Researcher: The target is the leucine-rich repeat domain-containing protein from Capnocytophaga, and the starting binder is a nanobody; both chains are numbered sequentially.
Target sequence: MKKYVLNQERNTLLKWLDHSSNIVDMQKDTFLKDITIIGECAFLDCITLEEVILPNKLTTIKHGAFLGCQKLTKIHIPDSVTQWEFSAFLCCESLDFSTLPKRIIETKLNQTIDMPDFIERLLYERINF
Starting nanobody sequence: QVQLQESGGGLVQAGGSLRLSCAASGSFDFIDLMGWYRQAPGKEREFVATITPGGSTIYADSVKGRFTISRDNAKNTVYLQMNSLKPEDTAVYYCAVLVYFPDSDDGTPAYWGQGTQVTVSS

Folding the sequences together gives this model.
């Protein structure tokens, strides 16, 4: 069974398909360890996901990437991440946001126009930092 | 591609109710977020509500407690039950969806309906 989808360049996780996973360790996967982008809504409604280990080359976490990951409690965001949307963690009800890197909590990255306006507008108004 | 068919708009007196529907069809694997926006004459389009495949909902503060969003995943259809309508709810209501295509390089692109008019008279 296919567990995920990458883009053609194999640098972006477009979608996580295995919704029975509790722990996703991207550093132990031959292709995921080298991605640089977690795509829009890639982990949308992964309601069993408790922990995700992001790859060390990751630079970008896009809108809604972990939207609705209700059981997610552990996410290590590597220092290589320089672009993120705080909307990525919306409806992550088990995630203690104070445990995220301070740079993410206190600021969001400047929004880029290359993201679909629809998803950003759906999510942005619910983030009041 | 994706076609969105909105229905359920119309004219209603203040305090009344309407139920909007939007059905998605086309060649896609599944639909992620579904939602509603509205645009009143002379104003910018504003967010109304969104719902995830798993049923988590987000509402604009102006409609909380009066509007209910729901979806039928088998029919790829989103609904907006609008109760206790006020003249300021008068607008064109647009459904919007994020859609997954198996061979897409662009993640989950967004699609918008053509809109349905809701008019609330006092």
């Amino acid at each position: 069974m296919k567990k995920y989808v990458l883009n053609q360049e194999r640098n972006t996780l477009l979608k996580w398909l295995d919704h029975s996973s509790n722990i996703v360790d991207m550093q132990k996967d031959t292709f995921l360890k080298d991605i640089t982008i977690i795509g829009e809504c890639a982990f949308l409604d992964c309601i069993t996901l408790e922990e995700v280990i992001l790859p060390n080359k990751l630079t970008t976490i896009k809108h809604g990437a972990f939207l609705g990951c209700q059981k997610l409690t552990k996410i290590h965001i590597p220092d290589s991440v320089t672009q993120w949307e705080f909307s990525a963690f919306l409806c992550c009800e088990s995630l203690d946001f104070s445990t995220l890197p301070k740079r993410i909590i206190e600021t969001k990255l400047n929004q880029t126009i290359d993201m679909p306006d629809f998803i950003e507008r759906l999510l942005y108004e619910r983030i009041n930092f | 591609q994706v076609q969105l068919q909105e229905s359920g708009g119309g004219l209603v007196q203040a305090g009344g109710s309407l139920r909007l529907s939007c059905a998605a069809s086309g060649s896609f694997d599944f639909i992620d977020l579904m939602g509603w926006y509205r645009q009143a004459p002379g104003k910018e389009r504003e967010f109304v509500a969104t719902i995830t495949p798993g049923g988590s909902t987000i509402y604009a503060d102006s409609v909380k407690g009066r509007f209910t969003i729901s979806r039928d995943n088998a029919k790829n259809t989103v609904y907006l039950q609008m109760n206790s309508l006020k003249p300021e709810d008068t607008a064109v209501y647009y459904c919007a969806v994020l859609v997954y295509f198996p061979d897409s390089d662009d993640g989950t692109p967004a699609y918008w309906g053509q809109g349905t008019q809701v008019t609330v008279s006092s």

Modeller: Every structure here, and every effect on binding, is computed from how a structure prediction model scored the interface, not measured.

Researcher: The first mutant combines Ile58→Gly in CDR2, the second binding loop, with Ser104→Arg in CDR3, the third. How does it compare with the start?

Modeller: It is expected to be a far weaker binder, so the start remains the best design so far. Ile58 rests against the target's Leu90 and Cys91, while Ser104 only grazes its Leu14. In the mutant, neither new residue has a placement the model trusts. Glycine has no side chain to cover that greasy patch, which may be part of the reason, but the two mutations aren't separated.

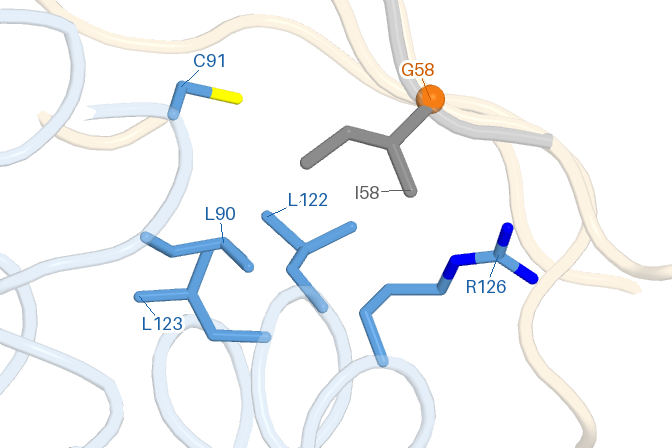
Ile58→Gly laid onto the earlier design's pose, with the old side chain gray, the new residue orange and the target's Leu90, Cys91, Leu122, Leu123 and Arg126 blue. Here and below, any dashes link polar atoms that lie close in one sampled model; the text counts only contacts that most of the models share.

Researcher: Next, Ser56→Asn in CDR2 together with Leu98→Lys in CDR3.

Modeller: This mutant outperforms the start in silico and becomes the best design so far, carrying both mutations forward. Ser56 hydrogen-bonds to the target's Gln70; Asn56 keeps that bond, adds one to Asp45 and touches Cys91. Leu98 has no steady partner, whereas Lys98 forms a salt bridge with the target's Glu40 and lies against Phe129. The pose also shifts, bringing Leu33 of CDR1 against Cys41. The new charge pairing is a plausible source of the gain, though the mutations come as a pair.

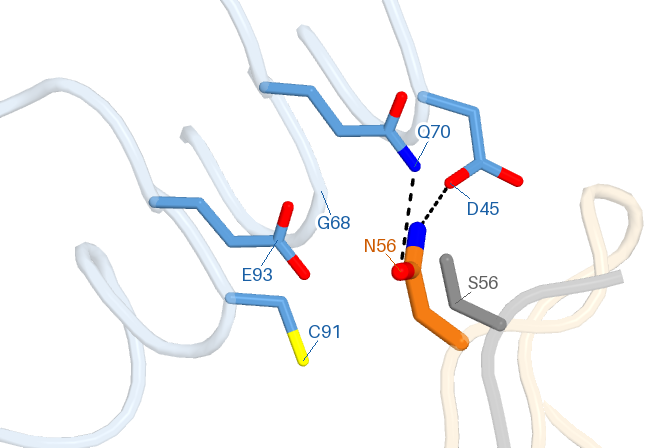
Ser56→Asn beside the target's Asp45, Gly68, Gln70, Cys91 and Glu93.

Researcher: What happens with four mutations at once: Phe30→Asp in CDR1, Thr52→Trp and Gly54→Ile in CDR2, and Ser104→Trp in CDR3?

Modeller: Predicted affinity falls sharply, and the best design so far is unchanged. Before, Phe30 lies against the target's Lys15, Thr52 touches Leu44 and Leu67 and hydrogen-bonds to Asp45, and Gly54 offers its backbone to Asp45. Ser104 makes only slight contact with Leu14. None of the four replacements is placed reliably. Crowding by the much larger side chains is one possible cause, but the group can't be untangled.

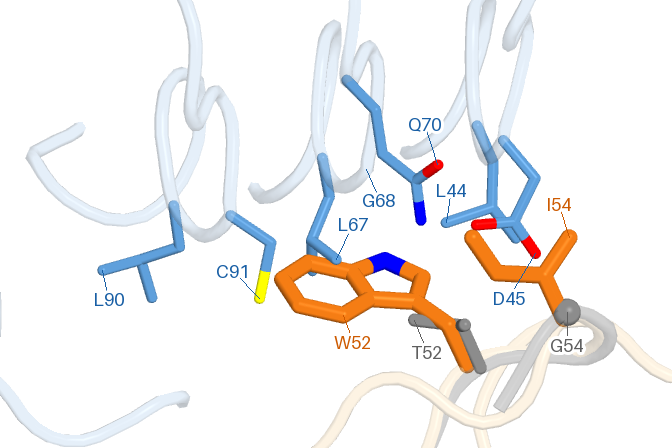
Thr52→Trp and Gly54→Ile laid onto the earlier design's pose, near the target's Leu44, Asp45, Leu67, Gly68, Gln70, Leu90 and Cys91.

Researcher: Consider Thr50→Ile in CDR2 with Thr108→Asn in CDR3.

Modeller: Predicted affinity is about level, so neither mutation is carried forward. Thr50 sits against the target's Ile127, a contact Ile50 doesn't keep. Thr108 has only light contact with Glu40 and Cys41, while Asn108 hydrogen-bonds to the backbone of Glu40. One contact lost and one gained may roughly cancel.

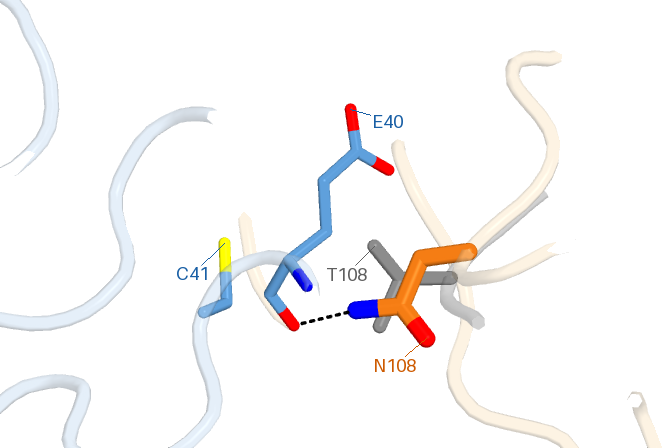
Thr108→Asn beside the target's Glu40 and Cys41.

Researcher: And Pro53→Phe in CDR2 with Ser104→Asp in CDR3?

Modeller: The mutant underperforms badly in silico; the best design so far stands. Pro53 rests on the target's Leu44, and Ser104 is at the edge of Leu14. The model can't place either replacement with confidence. Phenylalanine is greasy enough for Leu44 but much bulkier than proline, so size may matter, with Asp104 an equally open suspect.

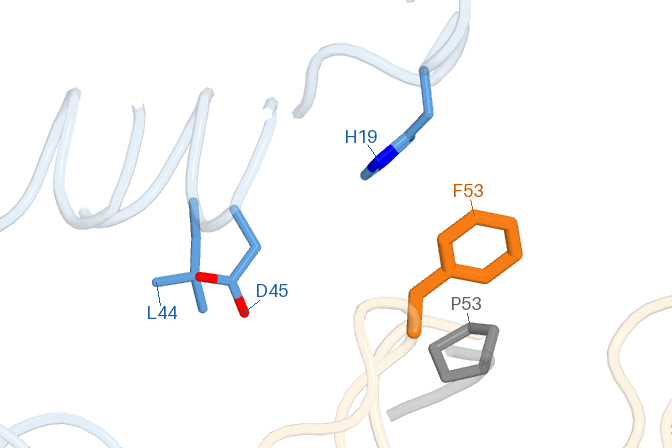
Pro53→Phe near the target's His19, Leu44 and Asp45.

Researcher: Another at that position: Pro53→Trp, now with Ala96→Gly in CDR3.

Modeller: It is expected to be a much weaker binder, and is set aside. Pro53 again starts against the target's Leu44, and Ala96 against Phe129; after the change, both placements are unreliable. Tryptophan may be too large for the space, and glycine gives up the small methyl group facing Phe129. Which matters more is unknown.

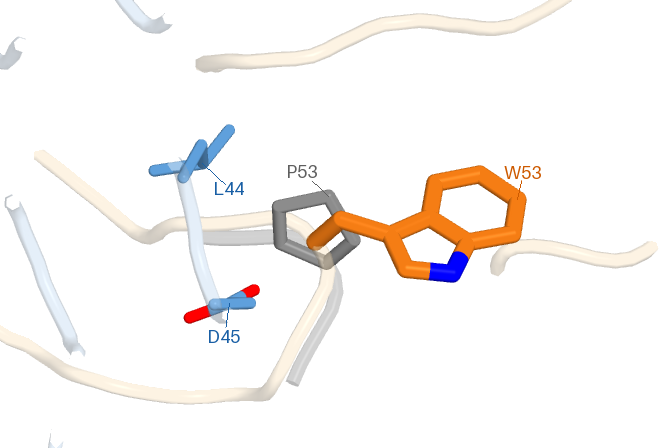
Pro53→Trp laid onto the earlier design's pose, near the target's Leu44 and Asp45.

Researcher: Now a single mutation, Tyr100→Phe in CDR3.

Modeller: Predicted affinity rises, and Phe100 joins the best design so far. Tyr100 lies against the target's Lys15. Phe100 keeps that contact and adds Val5 and Leu14. Losing the polar hydroxyl probably suits these greasy neighbors, and here nothing else changes to share the credit.

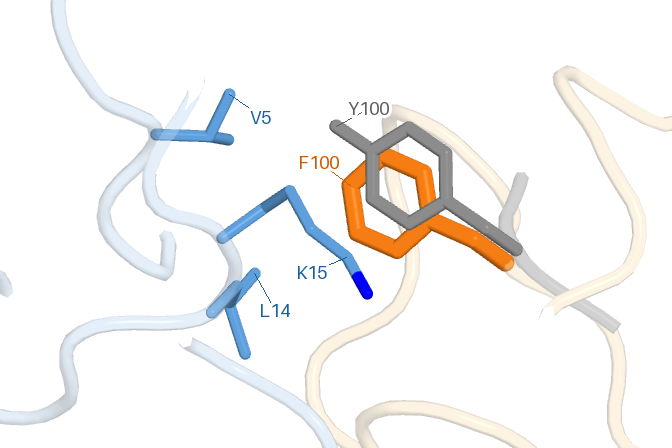
Tyr100→Phe beside the target's Val5, Leu14 and Lys15.

Researcher: Does Asp32→Gln in CDR1 change anything?

Modeller: Hardly: the mutant is predicted to bind about as well, so Asp32 stays. Asp32 forms a salt bridge with the target's Lys15 and touches Cys41 and Leu44. Gln32 replaces the salt bridge with a hydrogen bond and keeps only Leu44. A neutral polar group seems to be an adequate partner for Lys15.

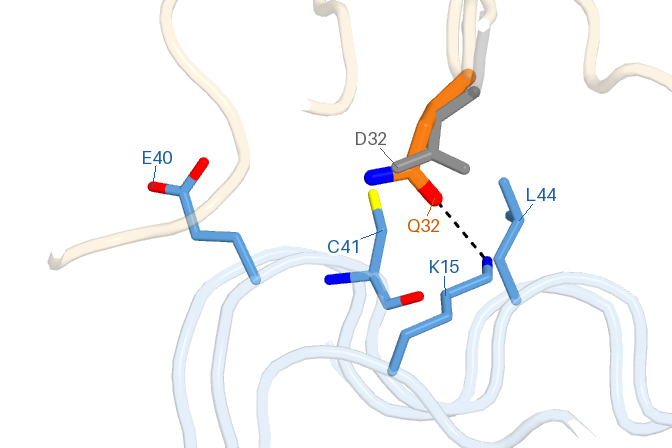
Asp32→Gln among the target's Lys15, Glu40, Cys41 and Leu44.

Researcher: Take Pro102→Glu and Ala110→Asp, both in CDR3.

Modeller: This one is expected to be a stronger binder, and both mutations enter the best design so far. Pro102 only skims the target's Val5; Glu102 rests on it properly and forms a salt bridge with Lys2. Ala110 touches Phe129, but Asp110 has no steady contact. Asp105, also in CDR3, now lies against Gln8. The opposite charges of Glu102 and Lys2 offer a likely reason, though the pair isn't split.

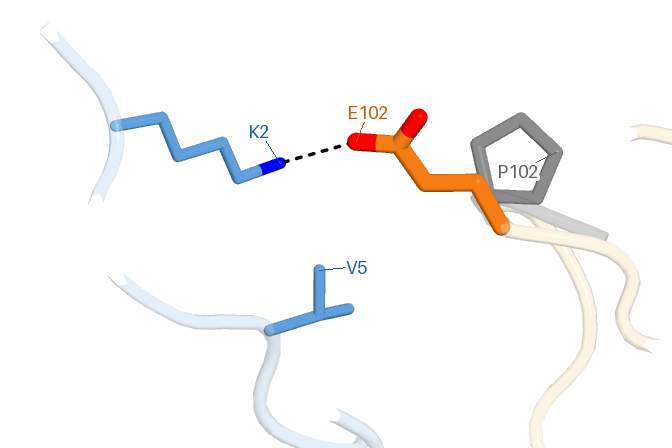
Pro102→Glu beside the target's Lys2 and Val5.

Researcher: How about Thr57→Ala in CDR2 and Thr108→Ser in CDR3?

Modeller: No real difference is predicted, and the best design so far keeps both threonines. Thr57 has a marginal contact with the target's Cys91, which Ala57 loses. Thr108 hydrogen-bonds to Glu40, while Ser108 is merely nearby. These contacts may contribute little.

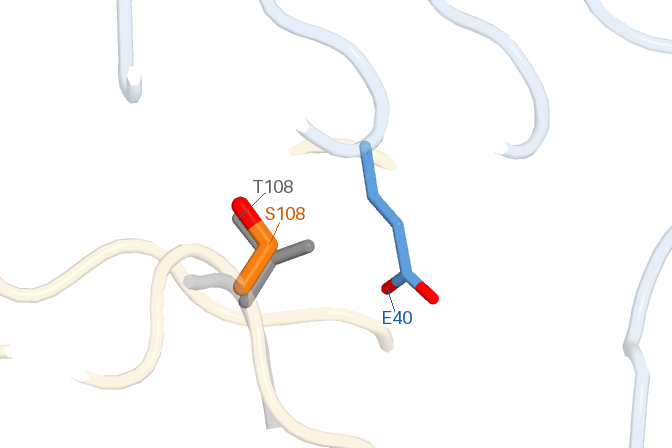
Thr108→Ser beside the target's Glu40.

Researcher: The next mutant has Phe30→Tyr and Leu33→Ile in CDR1, plus Lys98→Arg and Gly107→Asn in CDR3.

Modeller: Predicted affinity drops steeply, so none is kept. Phe30 moves from the target's Lys15 to Leu17 as Tyr30, and Ile33 has a weaker hold on Cys41 and Leu44 than Leu33. Arg98 trades the salt bridge with Glu40 for a hydrogen bond to its backbone, and sits near Lys15, a like charge. Gly107 loses a faint contact with Leu14 as Asn107. The pose shifts too, and Ile58 leaves Leu90 and Cys91. Repulsion between Arg98 and Lys15 may contribute, but four mutations share the blame.

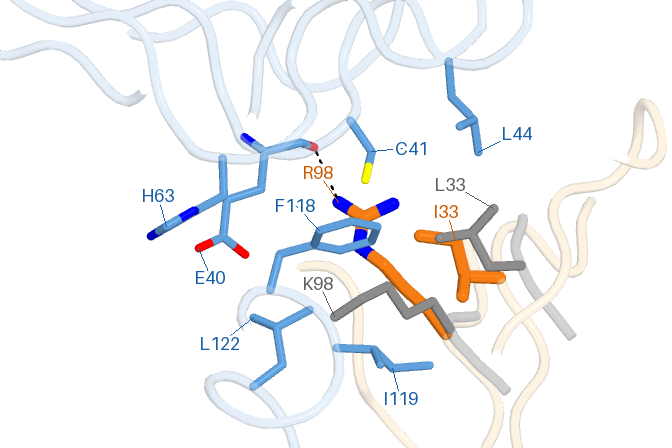
Lys98→Arg and Leu33→Ile near the target's Glu40, Cys41, Leu44, His63, Phe118, Ile119 and Leu122.

Researcher: What does Leu33→Ile do alone?

Modeller: It underperforms in silico, less severely than the four-mutation mutant, and Leu33 stays. Yet Ile33 keeps the contacts with the target's Cys41 and Leu44 and even gains Leu67. The contacts don't explain the loss; the different branching of isoleucine may fit less well.

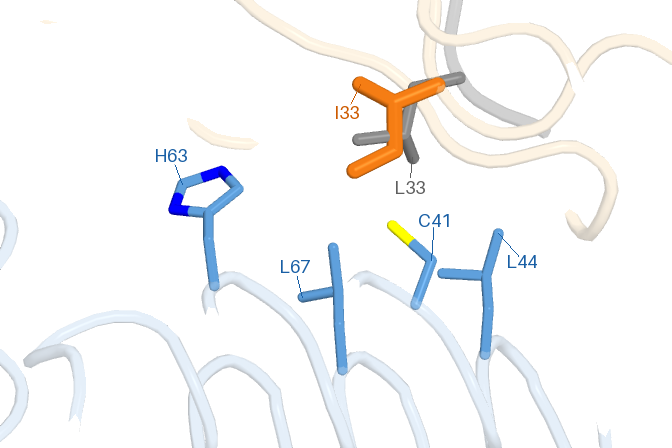
Leu33→Ile among the target's Cys41, Leu44, His63 and Leu67.

Researcher: Then Thr52→Ser and Gly54→Ala in CDR2, with Asp105→Asn and Pro109→Glu in CDR3.

Modeller: The mutant outperforms the best design so far in silico and replaces it, with all four mutations. Ser52 keeps the hydrogen bond to the target's Asp45 but gives up Thr52's contacts with Leu44 and Leu67. Ala54 keeps Gly54's backbone hydrogen bond to Asp45 and adds side-chain contact there. Asn105 holds the same contacts with Gln8 as Asp105, and position 109 touches nothing steadily before or after. Asp110 now sits near Glu40, a like charge. These mixed changes don't clearly account for the gain.

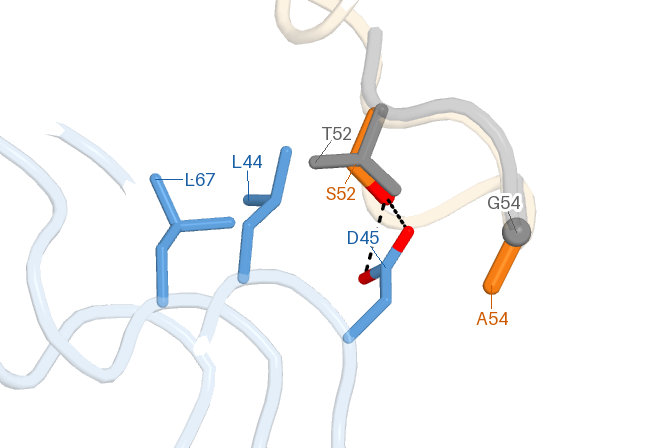
Thr52→Ser and Gly54→Ala near the target's Leu44, Asp45 and Leu67.

Researcher: Asp106→Glu in CDR3, on its own?

Modeller: Predicted affinity is essentially unchanged, and Asp106 remains. Both residues are acidic, and both make only slight contact with the target's Leu14, so a small effect is unsurprising.

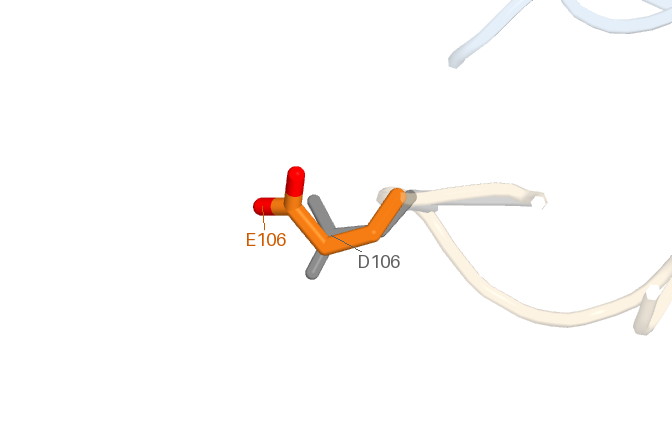
Asp106→Glu, with no target residue close enough to be drawn.

Researcher: Next come Leu33→Tyr and Gly35→Leu in CDR1, Thr57→Ala in CDR2 and Asn105→Asp in CDR3.

Modeller: That is expected to be a far weaker binder, and the best design so far holds. Leu33 touches the target's Cys41, Leu44, Leu67 and Phe129; Tyr33 keeps only Leu67. Position 35 has no steady contact either way, and Ala57 loses a light touch on Cys91. Asp105 loses Asn105's firm hold on Gln8. As the pose shifts, Asn56 also leaves Cys91. The larger, more polar Tyr33 may fit poorly, but the group hides each mutation's share.

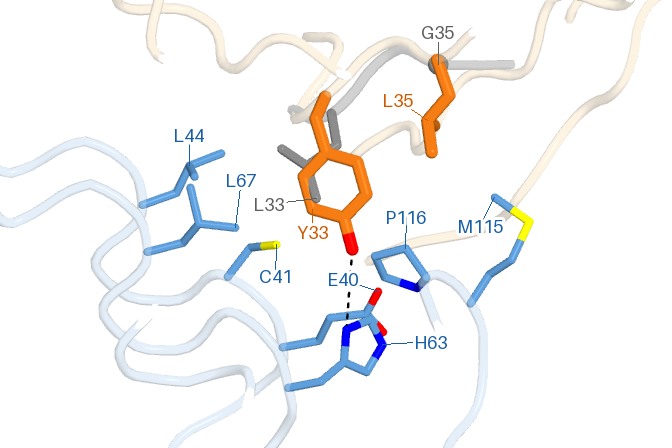
Leu33→Tyr and Gly35→Leu near the target's Glu40, Cys41, Leu44, His63, Leu67, Met115 and Pro116.

Researcher: And Asp32→Ser in CDR1, Pro53→Asn and Asn56→Tyr in CDR2, and Ala96→Tyr in CDR3?

Modeller: Predicted affinity falls heavily, so all four are dropped. Ser32 loses the salt bridge with the target's Lys15. Asn53 gives up Leu44 for a backbone hydrogen bond to Asp45. Tyr56 still touches Gln70 and Cys91 but loses Asn56's hydrogen bonds to Asp45 and Gln70, and Tyr96 has a looser contact with Phe129 than Ala96. The pose shifts, and Asn105 loses its bond to Gln8. Lost polar pairing is a reasonable suspect, not an isolated cause.

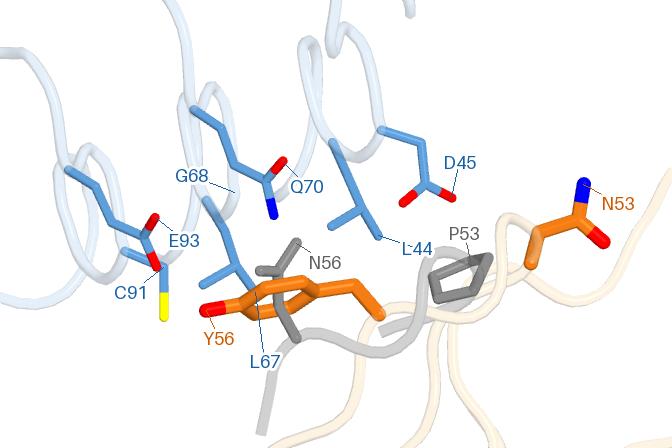
Asn56→Tyr and Pro53→Asn near the target's Leu44, Asp45, Leu67, Gly68, Gln70, Cys91 and Glu93.

Researcher: Which design finishes as the best?

Modeller: The one that gained Ser52, Ala54, Asn105 and Glu109, on top of Asn56, Lys98, Phe100, Glu102 and Asp110. It is expected to be a far stronger binder than the start.
Final nanobody sequence: QVQLQESGGGLVQAGGSLRLSCAASGSFDFIDLMGWYRQAPGKEREFVATISPAGNTIYADSVKGRFTISRDNAKNTVYLQMNSLKPEDTAVYYCAVKVFFEDSNDGTEDYWGQGTQVTVSS

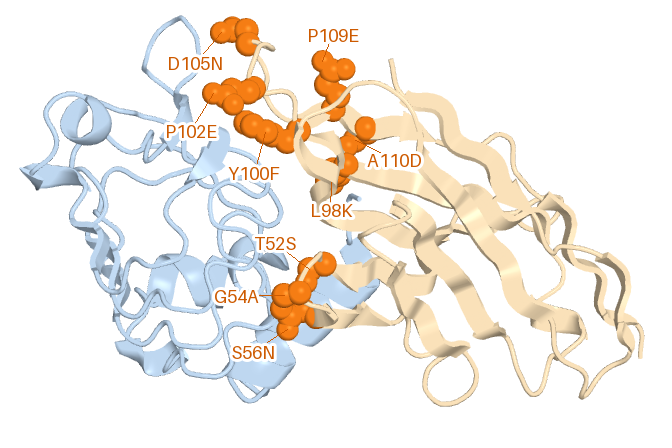
The whole final complex, target pale blue and binder pale orange, with the side chains that differ from the start as orange spheres.

Researcher: So what does this target want from a binder?

Modeller: The predictions favor a greasy core ringed by matched polar groups. At 100, phenylalanine is the clearest lesson: alone, it beats tyrosine against the target's Val5, Leu14 and Lys15. At 33, leucine is preferred to isoleucine, and tyrosine appears only in a much weaker group. Ile58 covers Leu90 and Cys91, and its one replacement, glycine, comes in a failing pair.

Around that core, charge should complement the target: Lys98 faces Glu40, Glu102 faces Lys2, and Asp32 faces Lys15, where glutamine does about as well. Asn56 suits Asp45 and Gln70. Small residues at 52 and 54 keep the hydrogen bonds to Asp45, and Asn105 holds Gln8.

What to avoid is less certain, because most of the poor mutants carry several mutations. Bulky side chains at 52 and 54 are suspect, as is any tested replacement of Pro53 or Ala96. Asp110 near Glu40 is a possible weak spot, even though it belongs to the best design.